The starting design was a 125-residue nanobody set against an AprI/Inh family metalloprotease inhibitor from Pseudomonas. Every structure here was computed, and every judgement about binding was drawn from those predictions rather than from measurement.

Target sequence: MASSLLLPSRESLAGQWQLSVNDGSAQICVLELCVQAPTLAGDLQCAARLLGQQPGSWEPTPDGLWLFDQEGNGLVHLNRQGTRYTASGKRGELTFSRDVRD

Starting nanobody: EVQLLESGGGEVQPGGSLRLSCAASGFTLSDYFMSWYRQAPGKQREWVSTIFPSGSTRYAESVKGRFTISRDNAKNTLYLQMSSLRAEDTAVYYCAKKEPYENELGYPAITAKYWGQGTLVTVKP

Folding the sequences together gives this model.
């Protein structure tokens, strides 16, 4: 029996996340996914260095997560990989993750 | 050939309503992110709203609660229902088909690639 992909709710993804790329840099960008709008907050200048442009909003899909710029364009679609989201790029793998450590 | 044809613009009093249409041909509209943009005289083009292939919708904060994006897949047509119009909504409104592409960093992205000619909405002062 084939499982269908479930669209995660914005509420289930809301909160603090870390964005990084595996290119040998130690840069980790701490971002917040806000349910309203839905907006992206946190260290957006850090994220702009990794993405080439500042992200402003986000939207889940059944197979991943979009980060959008301030002008409604999709900057990157991250694929769901277990508990984290990833995309391959020229600098290596971009990873968006959170630790459940509260 | 991808074509997008906007219609439904016109003059309206403040507080009024209009429905814009965007007839699409050359592709199945529901397979793509579709967006409305607007450009007021002397201003940069600004994003208004997007409908996803899934049917999910997003809105710019300036229009949230007043505008509704929708589509009729049988007619291959995108709509923007505008209500509570204000003078600052005066602009040429554009329909855009967004397409996936690989950006300069190698990431899967989307951008507006095809545009209609626009339809003018004038909200009288």
């Amino acid at each position: 029996m084939a499982s269908s992909l479930l669209l995660p709710s914005r509420e289930s993804l809301a909160g603090q996340w870390q964005l990084s790329v595996n290119d040998g840099s130690a840069q980790i960008c701490v971002l917040e996914l806000c349910v309203q709008a839905p907006t992206l907050a946190g260290d957006l200048q850090c994220a702009a260095r990794l993405l080439g442009q500042q992200p402003g909003s986000w939207e889940p899909t059944p197979d991943g997560l979009w980060l959008f710029d301030q002008e409604g364009n999709g900057l990157v679609h991250l694929n769901r990989q277990g508990t984290r989201y990833t995309a391959s790029g020229k600098r290596g793998e971009l990873t968006f993750s959170r630790d459940v450590r509260d | 050939e991808v074509q997008l044809l906007e219609s439904g613009g016109g003059e309206v009093q403040p507080g009024g309503s209009l429905r814009l249409s965007c007839a699409a041909s050359g592709f199945t509209l529901s397979d793509y992110f579709m967006s409305w943009y607007r450009q007021a005289p002397g201003k940069q083009r600004e994003w208004v709203s997007t409908i996803f292939p899934s049917g999910s919708t997003r809105y710019a904060e300036s229009v949230k609660g007043r505008f509704t994006i929708s589509r009729d897949n049988a007619k291959n047509t995108l709509y923007l229902q505008m209500s509570s119009l204000r003078a600052e909504d005066t602009a040429v409104y554009y329909c855009a088909k967004k397409e996936p592409y690989e950006n300069e960093l190698g990431y899967p992205a989307i951008t507006a690639k095809y545009w209609g000619q626009g339809t003018l909405v004038t909200v009288k002062p």

Residues are numbered sequentially along each chain, without an antibody scheme. CDR3 ran along the target's G74 to H77 strand, with P108 and I110 bonded to it backbone to backbone, while Y107 lay against target V76, S88, G89 and L94. Nanobody F33 in CDR1 and F52 in CDR2 together covered the target's aromatic W66 and F68. Framework residues Y37 and W47 met the target's E71 to N73 loop.

Step 1 tried Y107F+A109G in CDR3, where Y107 occupied the site around target V76 and L94, and A109 rested on target L75. The pair ranked level with the starting design, which remained the incumbent, or best so far. F107 kept the tyrosine's contacts and added target L51, while G109 only grazed the strand. The hydroxyl and methyl groups seemed dispensable, though opposing effects could have cancelled.

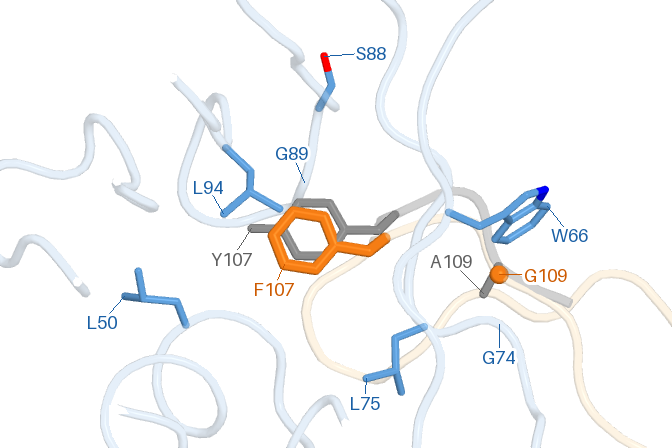
Y107F+A109G near target L75, S88 and L94, with old side chains gray, new ones orange and target residues blue. Each close-up shows one of several predicted models, with close polar atoms joined by dashes; the description keeps to bonds found in a majority of the models.

Step 2 was E104T, at a CDR3 residue whose backbone hydrogen-bonded to target K90. It scored far below the incumbent. T104 held no stable contact, and nanobody P108 stopped packing against target H77. A shorter, β-branched side chain may have shifted the backbone, and the lost negative charge may have mattered beside a lysine.

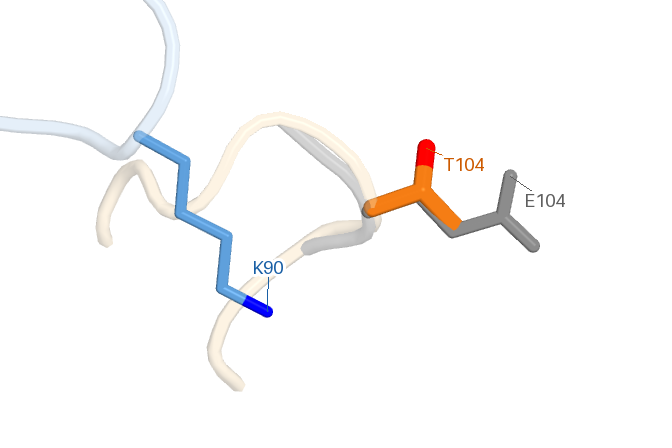
E104T beside target K90.

In step 3, L105G+T111Y changed a leucine that lay against target L51 and bonded to the target K90 backbone, along with a threonine that brushed target N73. The variant ranked lower. G105 preserved the backbone bond but gave up the packing, and Y111 added no firm contact. Lost hydrophobic contact was a plausible cost, but neither mutation was tested alone.

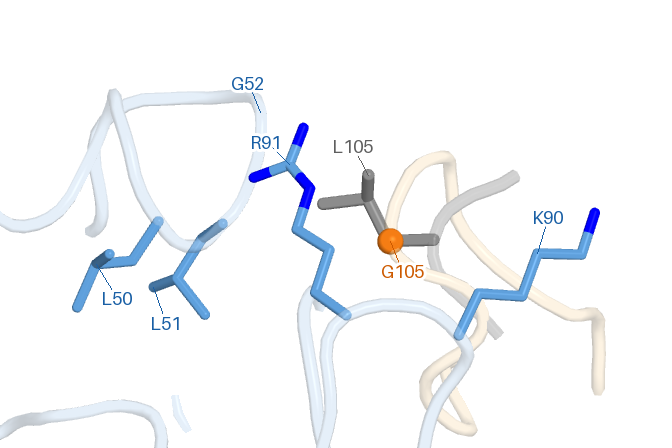
L105G near target L50, L51 and K90.

Step 4, Y107G+A109Y, removed the ring lying against target V76 and L94 and put one where alanine had met target L75. It came out far behind in the prediction. The nanobody could not be placed reliably, so no new contacts could be read. Emptying the aromatic site, crowding the strand, or both could have been responsible.

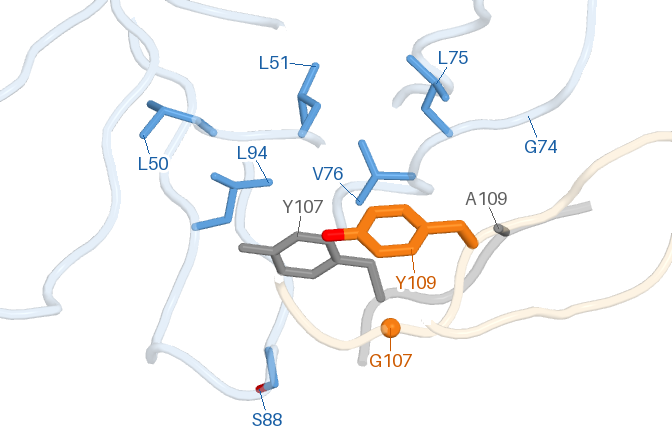
Y107G+A109Y with target L75, V76, S88 and L94.

Step 5 made F52Y, adding a hydroxyl to the CDR2 ring that leaned on target E59 and F68. The design ranked far lower. Y52 touched the same residues, so the contacts did not explain the drop. One possibility was that the hydroxyl lost access to water without finding a bonding partner.

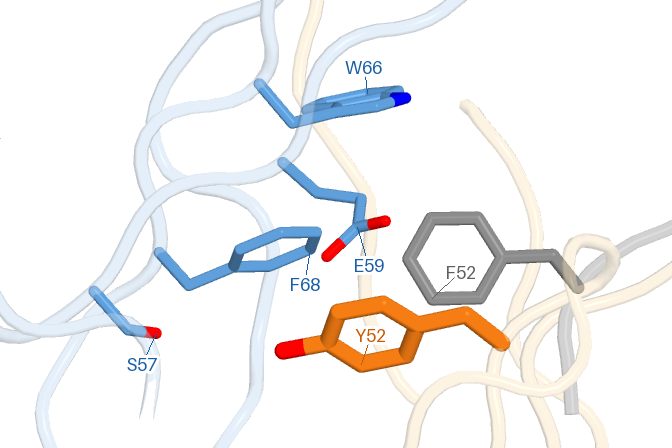
F52Y near target E59, W66 and F68.

Step 6 combined E104T+T111Y, at positions that had made a backbone bond to target K90 and a glancing contact with target N73. This scored below the incumbent. T104 merely skimmed the lysine, and Y111 stayed marginal. Both designs carrying E104T had now lost that bond and fallen behind, suggesting that glutamate helped hold this part of CDR3 in place.

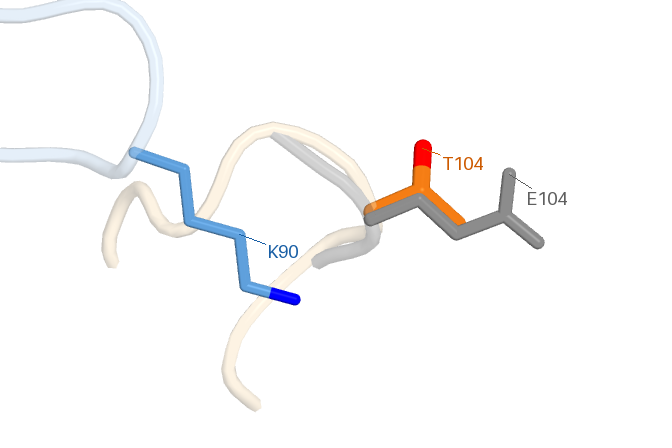
E104T, from the paired mutation, beside target K90.

Step 7 tested I110L, where isoleucine sat against target W66 and G74 and paired with the latter's backbone. The ranking was essentially unchanged, and the incumbent stayed. L110 reproduced those contacts, although hydrogen bonds from nanobody Y37 to target E71 and from nanobody K98 to target N73 disappeared. Either aliphatic shape appeared adequate beside the tryptophan.

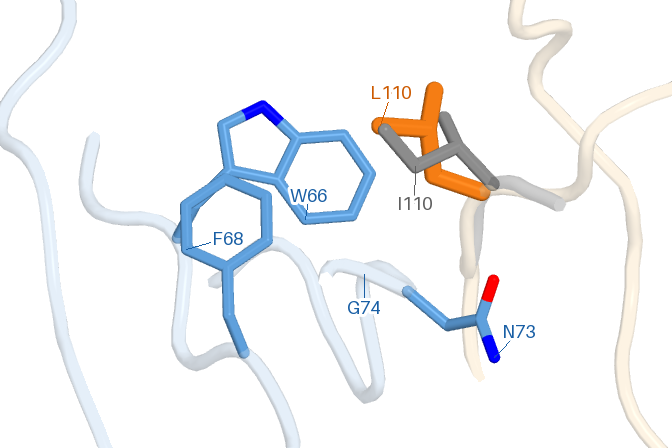
I110L near target W66, F68 and G74.

Step 8 introduced G106Q at a CDR3 glycine in light contact with target S88, G89 and K90. It came out behind. Q106 found no lasting partner, nanobody N103 lost its bond to the target L75 backbone, and P108 lost its packing with target H77. The loop probably needed glycine's small size or its freedom to adopt unusual backbone angles.

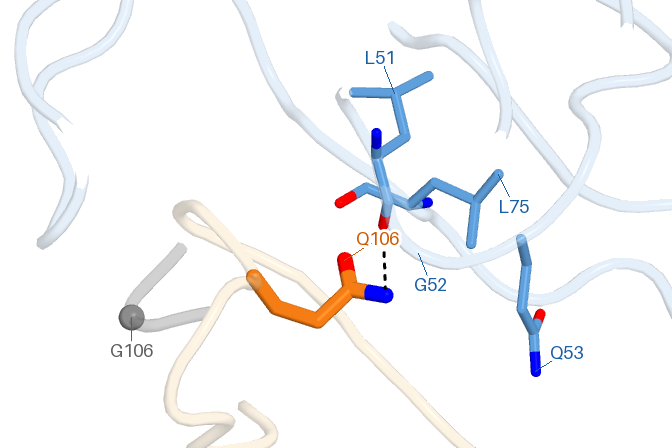
G106Q near target L51, G52, Q53 and L75, with the old binder laid onto the new pose.

Step 9 was F33Y+P108E. F33 had covered target W66 and F68, and P108 had both packed against and bonded to target H77. The pair scored about even with the incumbent and was not kept. Y33 hydrogen-bonded to target W66, and E108 reached the same tryptophan while retaining the proline's contacts. Nanobody R58 gained a salt bridge to target E59 but also approached the like-charged target R10, so gains and costs may have balanced.

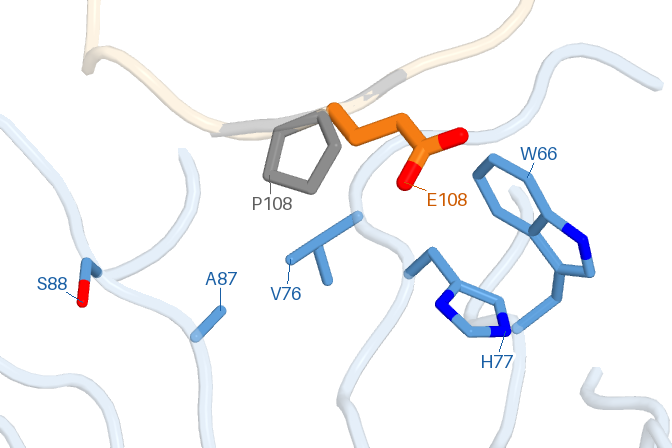
P108E near target W66, V76 and H77.

In step 10, N103L+I110N replaced an asparagine bonded to the target L75 backbone and the isoleucine against target W66 and G74. The result ranked far lower. L103 had no consistent contact, and N110 retained only its backbone bond. Leucine's side chain cannot hydrogen-bond and asparagine is a poor hydrophobic partner, so either mismatch could have driven the loss.

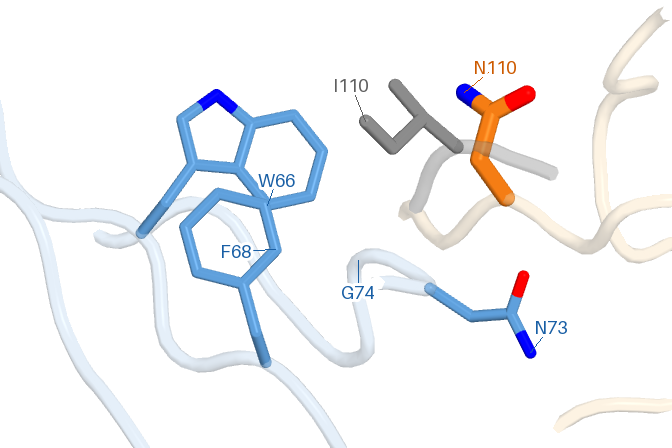
I110N near target W66, F68 and G74.

Step 11 tried R58Q in CDR2, where arginine had hydrogen-bonded to target S57. It scored far above the starting design and became the incumbent. Q58 nestled against target P38 and hydrogen-bonded to target S57, E59 and the W58 backbone. The nanobody's T57 backbone gained a bond to target R10, and its T111 took over from Y37 and K98 in bonding to target N73, while A109 eased away from target L75. The shorter amide, both donor and acceptor, apparently fitted this polar strand better, and removing a positive charge may have let target R10 approach.

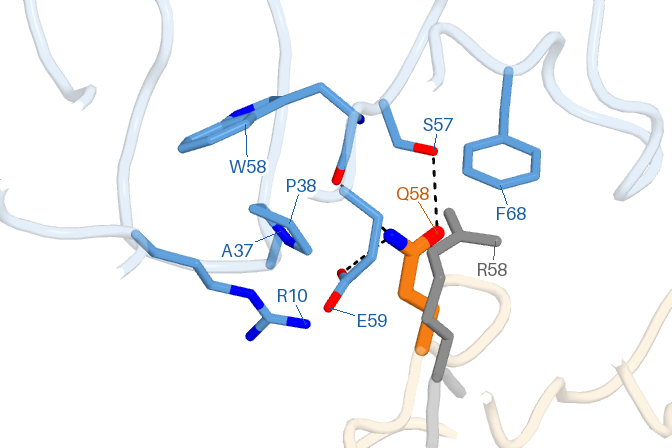
R58Q among target R10, P38, S57, W58 and E59.

Step 12 added A112P to the R58Q design, at a CDR3 alanine that only brushed target N73. The variant came out far behind. P112 was just as peripheral, but nanobody T111 lost its bond to target N73 as Y37 and K98 regained theirs, and P108 packing with target H77 lapsed. Proline restricts the backbone and lacks an amide hydrogen, which may have distorted the end of the loop.

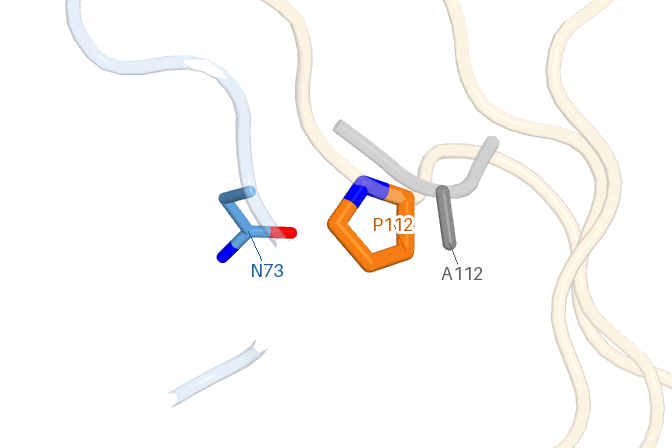
A112P beside target N73.

Step 13 made A109T, at an alanine now in faint contact with target W66, G74 and L75. It ranked far lower than the incumbent. T109 did press against target L75, but nanobody N103 lost its bond to that residue's backbone, and P108 no longer rested on target H77. The branched side chain seemed to gain its own contact by displacing its neighbours.

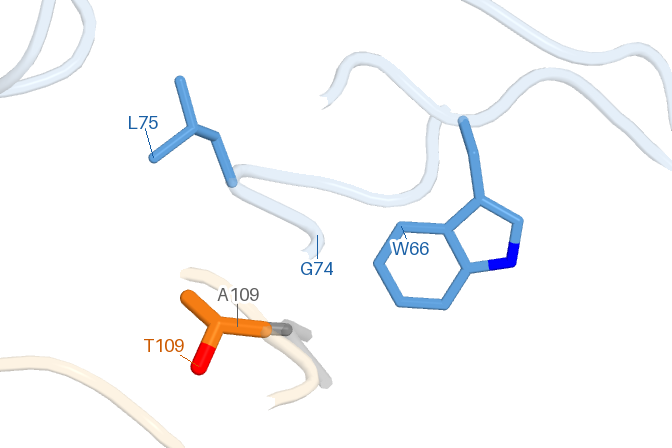
A109T near target W66, G74 and L75.

Step 14 paired P108V+T111K, changing the proline held against target H77 and the threonine bonded to target N73. This came out ahead in the prediction, and both mutations were carried forward with R58Q. V108 kept the packing and the backbone bond, whereas K111 only grazed the asparagine. No new contact accounted for the gain. Valine's preference for extended backbones might have suited the strand pairing, but the credit could not be assigned to either mutation.

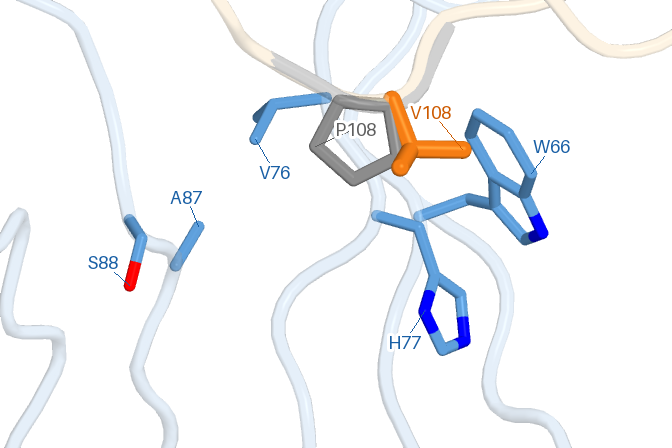
P108V near target W66, V76 and H77.

Step 15 tested S54V, at a CDR2 serine just within reach of target L7. The score was comparable, so the incumbent stood. V54 made a fuller hydrophobic contact with that leucine, perhaps too peripheral to matter.

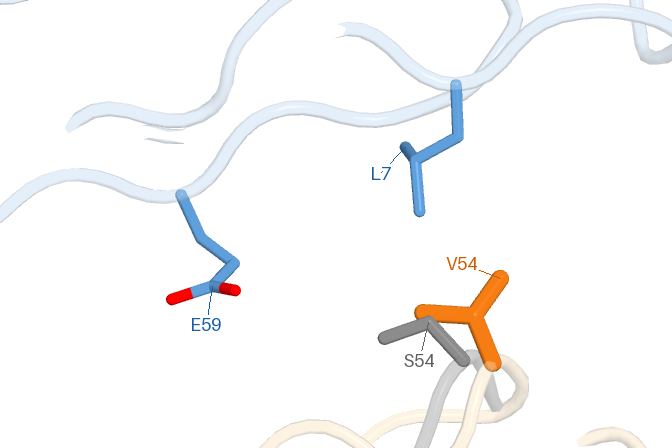
S54V near target L7 and E59.

In step 16, K98N+V108Y altered a CDR3 lysine bonded to the target G72 backbone and the valine against target H77. It ranked alongside the incumbent and was set aside. The shorter N98 lost the hydrogen bond, while Y108 moved its packing to target W66 and stayed bonded to the H77 backbone. Proline, glutamate, valine and tyrosine had all preserved that backbone bond, which likely explained the tolerance at position 108.

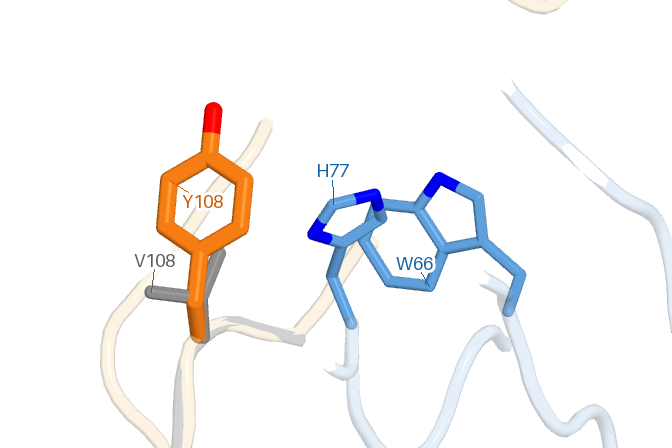
V108Y with target W66 and H77.

Step 17 was T57V+Y107F. Nanobody T57 had bonded through its backbone to target R10, and Y107 still lay against target V76, S88, G89 and L94. The pair came out about even and was not adopted. V57 kept the bond, and F107 held the same site while also reaching target L51 and A87. As in step 1, the ring appeared to matter more than its hydroxyl.

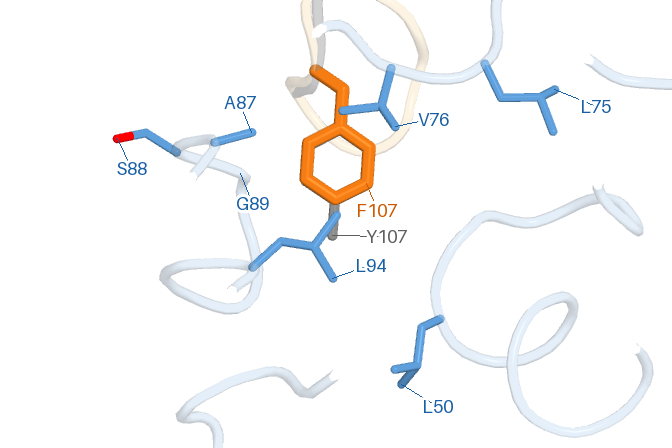
Y107F among target V76, A87, S88, G89 and L94.

Step 18 tried F33Y+Q58T, changing the ring over target W66 and F68 and the glutamine bonded along target S57 to E59. It scored far below the incumbent. Y33 retained its packing and added a bond to target W66, but T58 only skimmed target A37 and P38. The glutamine's hydrogen bonds were gone, as was the bond from nanobody T57 to target R10. Threonine's short reach was the likelier cause, since F33Y had been tolerated in step 9, although neither mutation was isolated.

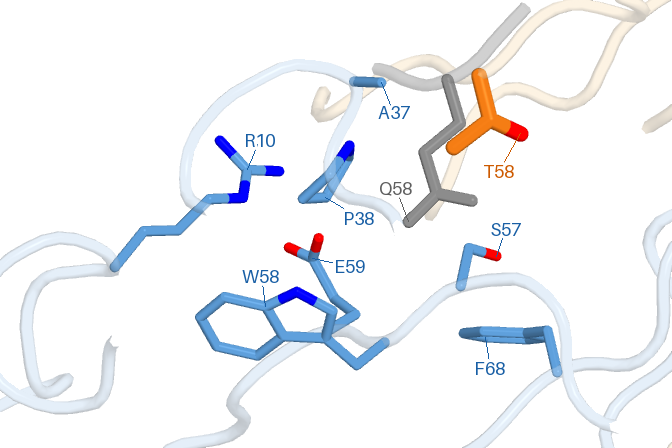
Q58T near target R10, A37, P38, S57 and E59.

Step 19 introduced S56N at a CDR2 serine hydrogen-bonded to target E59. It ranked about the same, leaving the incumbent in place. N56 maintained the bond and also leaned on target R10, suggesting that either small donor could serve the glutamate.

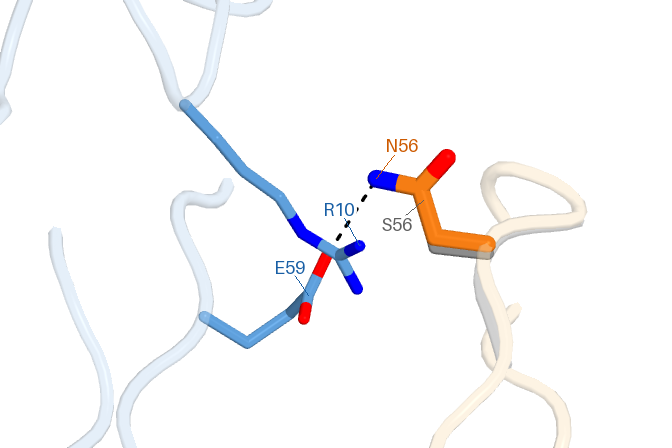
S56N beside target R10 and E59.

The best design overall was the step 14 incumbent, carrying R58Q+P108V+T111K. It ranked far higher than the starting nanobody, and its interface was predicted with confidence.

Final nanobody: EVQLLESGGGEVQPGGSLRLSCAASGFTLSDYFMSWYRQAPGKQREWVSTIFPSGSTQYAESVKGRFTISRDNAKNTLYLQMSSLRAEDTAVYYCAKKEPYENELGYVAIKAKYWGQGTLVTVKP

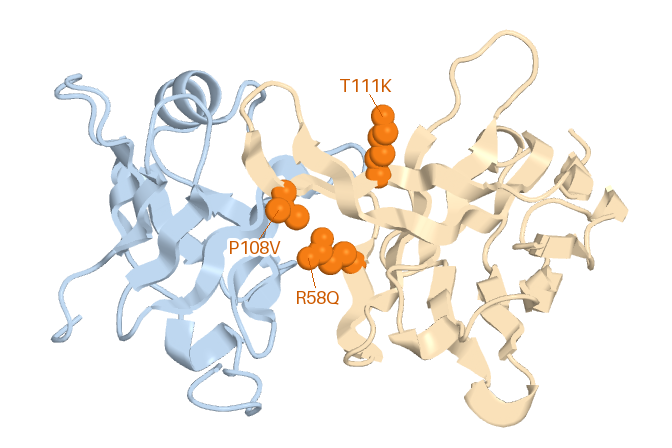
The whole final complex, with the target pale blue, the binder pale orange and the side chains of R58Q+P108V+T111K as orange spheres.

Taken together, the predictions favored a neutral, polar CDR2 face against target S57 to E59 and the nearby R10. Glutamine at nanobody position 58 gave the clearest gain, apparently offering more reach than threonine without arginine's charge. A small hydrogen-bond donor suited position 56. Over target W66 and F68, the preferred nanobody residues were an aromatic at 33, phenylalanine at 52, and isoleucine or leucine at 110.

In CDR3, the predictions favored backbone pairing with target G74 and H77, an aromatic ring at 107, and retention of nanobody N103, E104, L105 and G106. Position 108 accepted varied side chains, with valine there and lysine at 111 coming out ahead as a pair, while 109 did best when small. The single changes to avoid were tyrosine at 52, threonine at 104 or 109, glutamine at 106 and proline at 112. Pairs that stripped hydrophobic side chains from 105, 107 or 110 also fell behind, and added packing alone was no assurance of better predicted binding.